# Mutating a nanobody against a PKD domain-containing protein

The target is a PKD domain-containing protein from Streptosporangiaceae.

Target sequence: MLTAPPRGQNGLVGLPQWFFLTDGQWTPKSKRLHIGAVWAAATATPERMTISTGDGQTLTCNGPGAAYDTTQPADQQSSTCSHTYQHPASAYRVTVSVTWSGTWRGSGGTGGTLPPITKSVTFPIRVIEAQALVTKG

Starting nanobody, numbered sequentially rather than by an antibody scheme: QVQLVESGGGLVQAGGSLRLSCAASGSTSGIFAMGWYRQAPGKQRELVATIDNAGKTDYADSVKGRFTISRDNAKNTVYLQMNSLKPEDTAVYYCRHITYTGSSYRVYWGQGTQVTVSS

In silico complex, binder last:
Amino acid sequence: MLTAPPRGQNGLVGLPQWFFLTDGQWTPKSKRLHIGAVWAAATATPERMTISTGDGQTLTCNGPGAAYDTTQPADQQSSTCSHTYQHPASAYRVTVSVTWSGTWRGSGGTGGTLPPITKSVTFPIRVIEAQALVTKG
Amino acid sequence: QVQLVESGGGLVQAGGSLRLSCAASGSTSGIFAMGWYRQAPGKQRELVATIDNAGKTDYADSVKGRFTISRDNAKNTVYLQMNSLKPEDTAVYYCRHITYTGSSYRVYWGQGTQVTVSS
């Protein structure tokens, strides 16, 4: 999971944090199993990203989010998978959960759905008041 | 190099409305947001409302449902519509512009505009 501003930097009160996944983190995954001539293949597809922001809010994103592209003007790009903190904190506990849908197919031409799977990661975001950075200019 | 000019403050009776404007001049780049802060006498400056480059808004609990932040991108201006005003809303209101350029943060404040709500 990536953010803009990046996870190695402080967040700022009143400045949006963009949440996004890398290209390889939002792709279908497949596995195939064999028992002799009989085989079955399962595919998991990422469907939704849910973010517990650590300040009592939850975001639901229907995609991997958007990375900020420093080569493009700010007014030509945006993200709805973002959150703006109203208060400073030494560590907001952020939990990102991705829900995967599942399907399967078999050597006999059958197939169906599988129960969904949710995978999560938790990391801290430190958020400060912007005044602390004005003196570094 | 962003300059912010606030306008629209004044004296209003409780229950009334005001619209604040914040015109920004200069160019911006990076992830940015504009917003309104307020400072009442003897209190710390507090966040009131923000709007980002996607138009996504956020509000302090004390003003939700009464205040609306909006943006006119063609005029590079942010507005705060304040309805159902209370004496507790009396404060100097400041516009703030903040950006993250990929390597640094830039913060700009306006001069402030007084809002006084009489009972």

All structures here are computed, and every effect on binding is a prediction, not a measurement.

## Y100T+V107A

Against the starting design, Y100T+V107A is predicted to make the nanobody a better binder. Both positions lie in CDR3. Y100 rests against the target's P5, P6 and Q9 and hydrogen-bonds to Q9, whereas the smaller threonine meets target Y68. V107 contacts target A130 and V134, while alanine only grazes L133.

Elsewhere, the binder's S29 gains backbone hydrogen bonds with target A74 and D75, and its F32 reaches target P16, although its Y105 loses some contacts. Better seating of CDR1 may outweigh the CDR3 losses, but neither mutation can be credited alone. This design becomes the baseline.

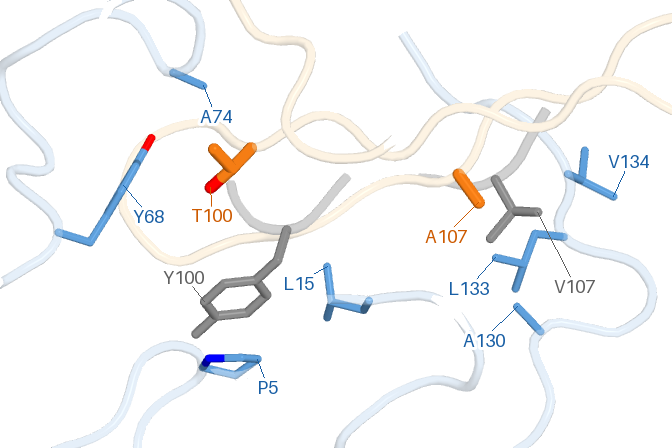
Y100T+V107A near target P5, Y68, A130 and L133, with old side chains gray, new ones orange and target residues blue. Throughout, dashed lines are the polar contacts of just the one model drawn; the text goes by what most predictions agree on, which may be fewer bonds.

## D58N

The D58N design has higher predicted affinity than the baseline. In CDR2, the aspartate touches and hydrogen-bonds to target Q86; the asparagine lies against target T84 instead. The binder also gains contacts from A33 to target L15 and from R96 to target A130. Since the mutation removes a charge with little change in size, a neutral amide may be easier to accommodate beside these uncharged polar residues. D58N is carried forward.

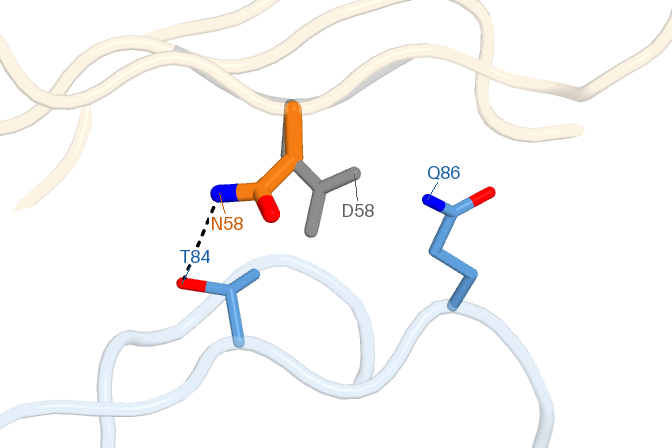
D58N beside target T84 and Q86.

## F32I+N53L

On this prediction, F32I+N53L would make binding much weaker. F32 in CDR1 nestles among the target's L15, P16, W18, Y68 and A74, and isoleucine keeps only L15 and A74. In CDR2, N53 hydrogen-bonds to the backbone of target A74, which leucine can touch but cannot bond to through its side chain. The binder's S29 also loses its backbone bonds. New CDR3 contacts with target L12 and L133 apparently do not compensate, and the baseline stays.

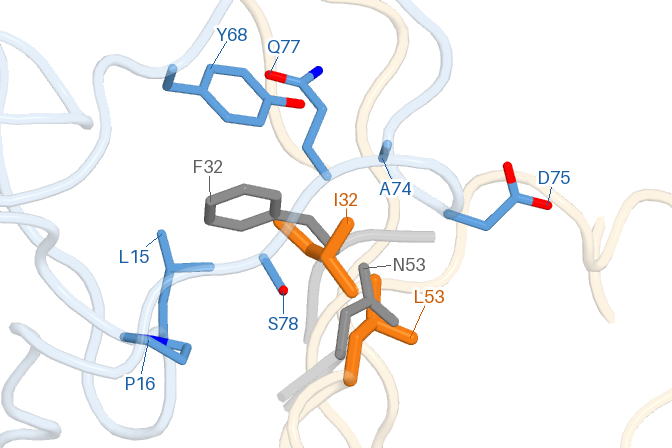
F32I+N53L with target L15, P16, Y68, A74 and D75.

## T28H+R96T

If the binder takes on T28H+R96T, its engagement with the target will likely be severely impaired. T28 in CDR1 only brushes target D75, but R96 in CDR3 hydrogen-bonds to the backbone of target V13 and leans on A130. Neither replacement holds a lasting contact. The pose shifts, bringing framework residues Y37 and R45 to target A130 and Q131 while CDR1 loosens. Losing the arginine's reach is a plausible cause, though the pair does not isolate it. Both mutations are dropped.

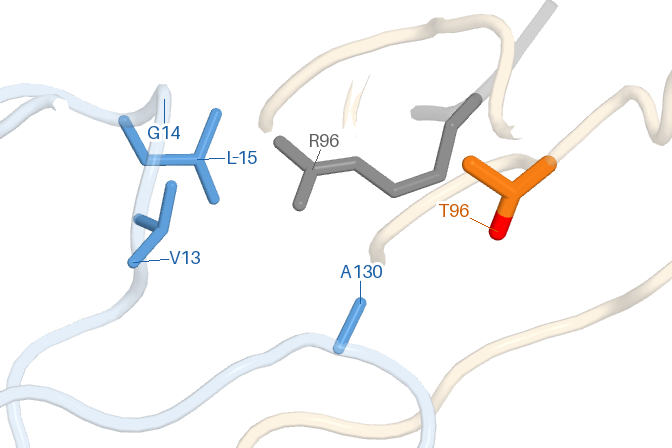
R96T with target V13, G14, L15 and A130.

## N53M+S103L

For the N53M+S103L design, predicted binding deteriorates sharply. Methionine in CDR2 lies against target A74 and D75, without the asparagine's hydrogen bond to the A74 backbone. In CDR3, leucine reaches target P6 and T70, but the backbone bond from position 103 to target Q9 disappears. Both sites trade a hydrogen bond for nonpolar contact, which may leave polar groups without partners. CDR1 also loses part of its hold on target A74 and P16. The baseline is unchanged.

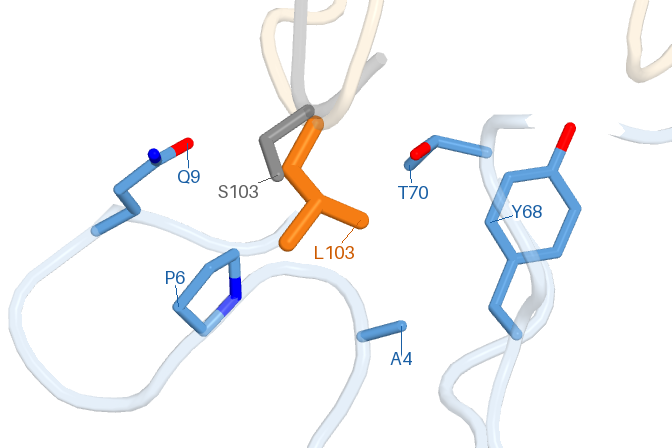
S103L among target A4, P6, Q9, Y68 and T70.

## S103Y+A107V

For this binder, S103Y+A107V is predicted to help binding. Tyrosine at CDR3 position 103 retains the serine's backbone bond to target Q9 and spreads over A4, P6, Y68 and T70. A broad aromatic ring is a natural partner for proline and tyrosine surfaces. Position 107 returns to valine, firming up a faint contact with target A130.

These gains seem to outweigh contacts lost along target V13, G14 and L15, although each mutation's share is unknown. Both enter the baseline.

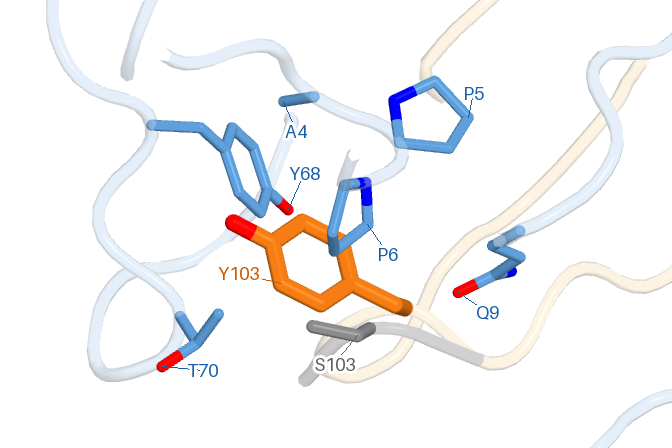
S103Y with target A4, P5, P6, Q9, Y68 and T70.

## T50S+Y105R

Compared with the baseline, T50S+Y105R is predicted to leave the nanobody a poorer binder. CDR2 position 50 makes only glancing contact as either threonine or serine. In CDR3, Y105 sits against target P5 and L15, while arginine turns to Q9 and L12 and hydrogen-bonds to the N10 backbone. The binder's T100 and G102 also gain bonds to target Y68. The added polar contacts may be worth less than the lost aromatic cover of a nonpolar patch. Neither mutation is kept.

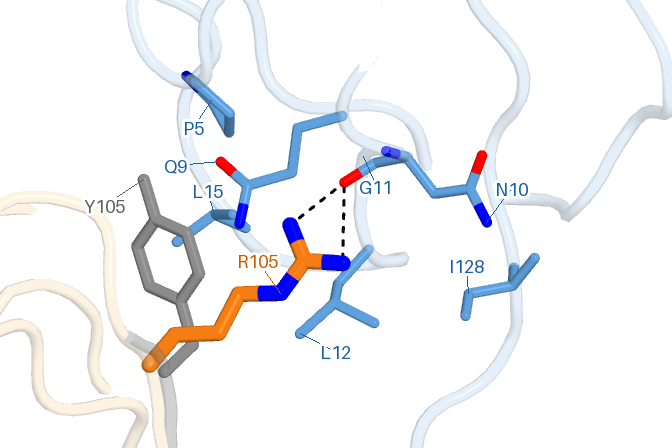
Y105R near target P5, Q9, N10, L12 and L15.

## I31S+T50A

The computed affinity of I31S+T50A is far lower than the baseline's. I31 in CDR1 skims target A74 and D75, and serine forms a backbone-to-backbone bond with D75. In CDR2, T50 grazes target G14 and T84, and alanine grazes only G14. With further contacts gained elsewhere, the interface does not explain the large drop. The two β-branched side chains might support the binder's own structure, and both stay in place.

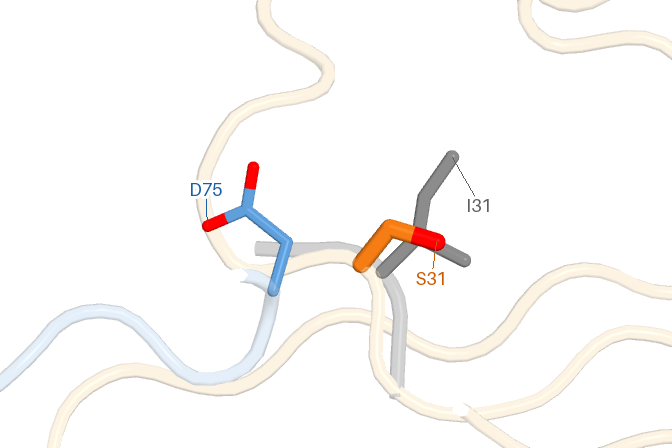
I31S beside target D75.

## G30P+D52S

As modelled, G30P+D52S would weaken binding greatly. G30 in CDR1 lightly touches target A74, and D52 in CDR2 rests on target P16. Neither new residue keeps a stable contact, and the nanobody adopts a different pose. Proline may forbid a loop shape that glycine allows, or the shorter serine may remove support at target P16; this design cannot separate the two. It is set aside.

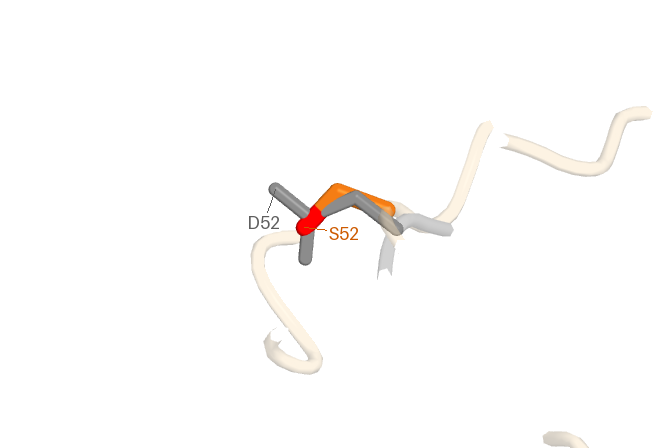
D52S, with the old binder laid onto the new pose and no target residue near enough to draw.

## F32L

With F32L, the binder's engagement with the target is expected to be roughly preserved. Leucine at this CDR1 site holds target L15 and A74 but gives up P16, W18 and Y68, while the binder's Y105 picks up target L12. The full reach of the ring therefore seems dispensable. Isoleucine keeps the same partners in F32I+N53L, which casts suspicion on N53L there, though the side-chain shape and the baseline differ. With no clear gain, F32 stays.

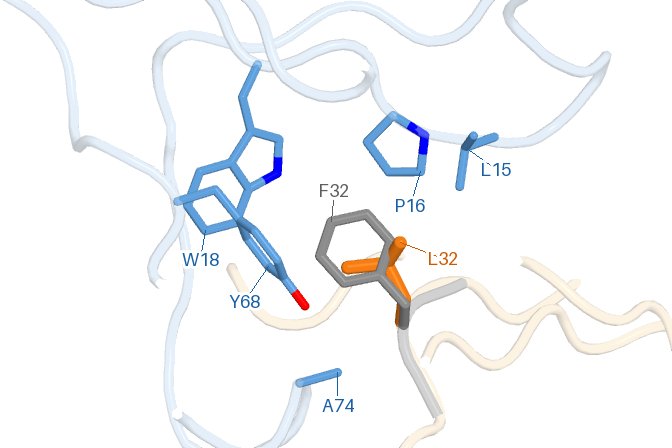
F32L among target L15, P16, W18, Y68 and A74.

## A33G+Y103R

Binding of the A33G+Y103R design is predicted to deteriorate. A33 in CDR1 contacts target P16, whereas glycine only brushes G14 and P16. Arginine in CDR3 preserves the backbone bond to target Q9 but loses the tyrosine's contacts with A4, P6, Y68 and T70. Both mutations reduce close packing, which probably costs more than CDR2 gains at target S82 and T84. The baseline stands.

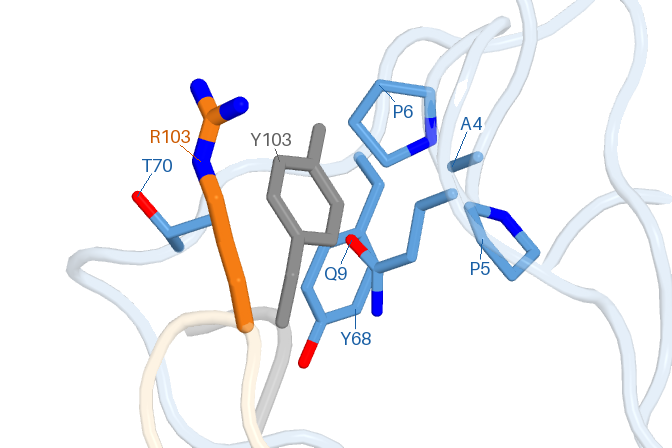
Y103R with target A4, P6, Q9, Y68 and T70.

## S29M+Y59S

In the model, S29M+Y59S hinders binding. Methionine in CDR1 keeps the backbone bonds with target A74 and D75 and adds contact with P73. In CDR2, Y59S loses the backbone bond to target Q86, leaving only a slight touch.

Nearby, the binder's D52 leaves target P16 and its K56 loses the bond to the target's T80 backbone, although N53 gains one to the target's Q77 backbone. The tyrosine may help position CDR2, but its effect is not isolated. Neither mutation is retained.

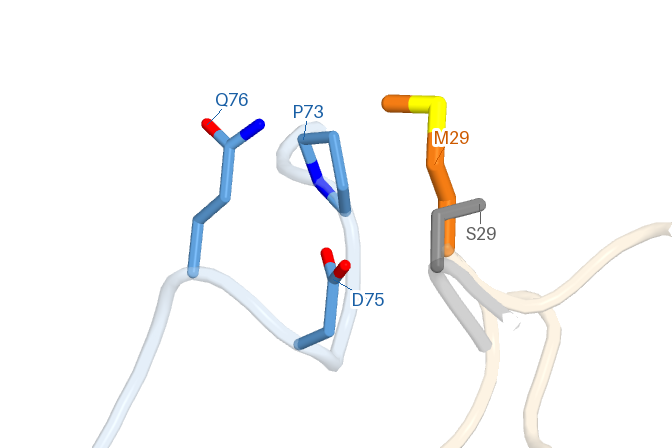
S29M beside target P73, D75 and Q76.

## I31L+T100Y

Against the baseline, I31L+T100Y is predicted to leave binding about the same. Leucine in CDR1 skims target A74 and D75 just as isoleucine does. In CDR3, T100 now only grazes target Y68 and A74, while the restored tyrosine lies against P5 and Y68 and bonds to Y68 through its own backbone. However, the binder's Y103 loses target A4, P6 and Y68. The two tyrosines appear to compete for one patch, so gains and losses may cancel. The baseline is kept.

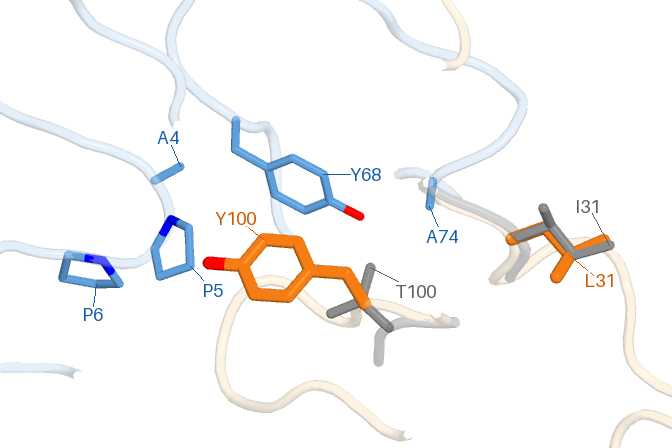
I31L+T100Y with target A4, P5, P6, Y68 and A74.

## G30D+I98Q

The G30D+I98Q design has far lower predicted affinity than the baseline. Before mutation, G30 in CDR1 lies at the edge of target A74, and I98 in CDR3 presses against target L15. The mutant cannot be placed reliably on the target, so its contacts are unknown. A charged side chain in place of glycine could disturb CDR1, and a polar amide could suit the target leucine poorly, but both ideas are conjecture. The pair is discarded.

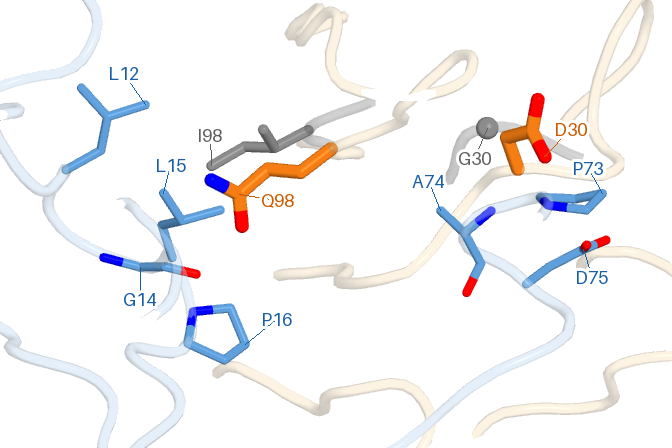
G30D+I98Q laid onto the earlier design's pose, near target L12, L15, P16, A74 and D75.

## R96K+Y103H

This prediction has R96K+Y103H making binding much weaker. Both CDR3 mutations look conservative, and lysine still hydrogen-bonds to the backbone of target V13. Histidine keeps target P6 and T70 but loses A4, Y68 and the backbone bond to Q9. The visible losses are thus at position 103, though lysine may also be an imperfect substitute for arginine's flat guanidinium group. The baseline keeps R96 and Y103.

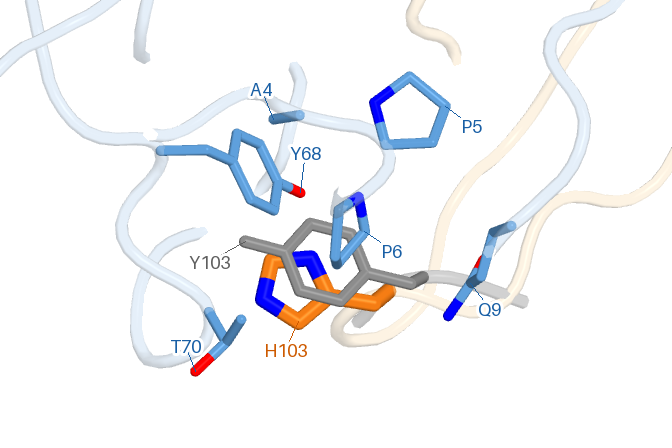
Y103H among target A4, P6, Q9, Y68 and T70.

## F32L+Y105F

If the binder takes on F32L+Y105F, its engagement is expected to be impaired. Leucine in CDR1 retains target L15, Y68 and A74 but loses P16 and W18. Phenylalanine in CDR3 contacts target P5 and L15, as tyrosine does. Because F32L alone is about neutral, the result points to the missing hydroxyl at position 105, alone or in combination with the leucine. The contacts do not show why it matters. Neither mutation is carried forward.

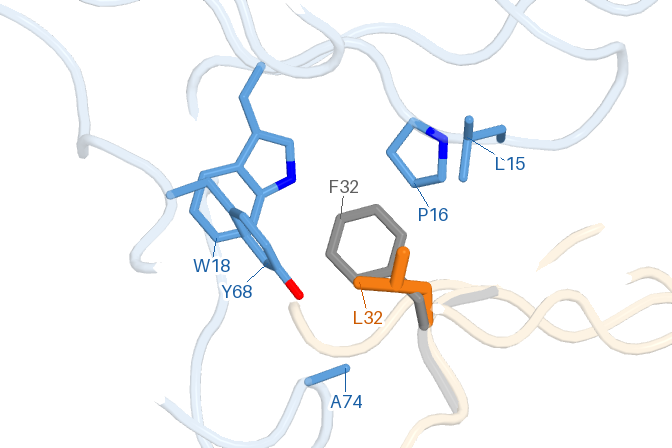
F32L with target L15, P16, W18, Y68 and A74.

## F32W+Y105I

For F32W+Y105I, modelled binding worsens. Despite its larger ring system, tryptophan in CDR1 reaches only target L15, Y68 and A74, missing P16 and W18. Isoleucine in CDR3 replaces firm contact on target P5 and L15 with light touches there and at Q9 and L12. The binder's S29 also loses its bond to target A74. Shape seems to matter beyond hydrophobicity at one or both sites, and the baseline remains.

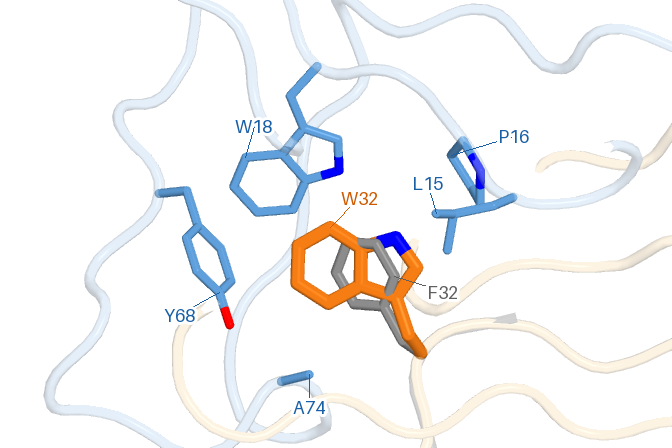
F32W surrounded by target L15, P16, W18, Y68 and A74.

## A54V

A54V is predicted to hinder binding severely. A54 in CDR2 sits lightly against the target loop of S78, S79 and T80. Valine makes closer contact with S78, but the binder loses the S29 bond to target A74, the D52 contact with target P16 and the K56 bond to target T80. CDR3 gains contacts at target L12 and Y68, to no evident benefit. The branched side chain probably acts as a wedge that unseats its neighbours. Alanine stays.

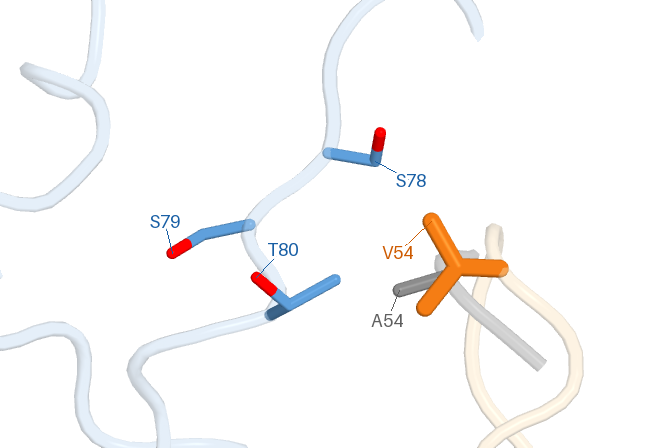
A54V beside target S78, S79 and T80.

## Final design: D58N+Y100T+S103Y

The best design is the baseline set by S103Y+A107V, and it is predicted to bind far better than the start, with a confidently modelled interface. Position 107 is back to its original valine.

Final sequence: QVQLVESGGGLVQAGGSLRLSCAASGSTSGIFAMGWYRQAPGKQRELVATIDNAGKTNYADSVKGRFTISRDNAKNTVYLQMNSLKPEDTAVYYCRHITTTGYSYRVYWGQGTQVTVSS

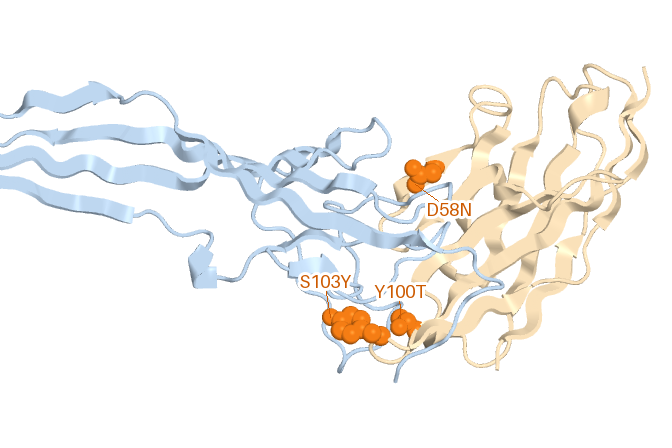
The final complex, with the target pale blue, the binder pale orange and side chains that differ from the start as orange spheres.

## What this target wants from a binder

The predictions favor well-fitted nonpolar cover of the target's loops. In CDR3, that means tyrosine at 103 over target A4, P6, Y68 and T70, tyrosine at 105 over target P5 and L15, and aliphatic I98 and V107 against target L15 and A130. In CDR1, F32 fills the patch around target L15, P16 and W18, though leucine is tolerated on its own. Another tyrosine at binder position 100, tested with I31L, brings no clear gain.

They also favor hydrogen bonds to the target's exposed backbone: from the binder's S29 backbone to A74 and D75, from its N53 to A74, from its K56 to T80 and S82, and from its R96 to V13. Near target Q86, which the binder's Y59 backbone holds, neutral asparagine is preferred to aspartate at position 58.

The clearest thing to avoid is added bulk at binder position 54, as with valine. Paired mutations argue less directly against nonpolar residues at 53, arginine at 103 or 105, replacing G30 or R96, and trimming I31 and T50 together. Throughout, extra contacts alone are no guarantee of better predicted binding, especially when they displace existing ones.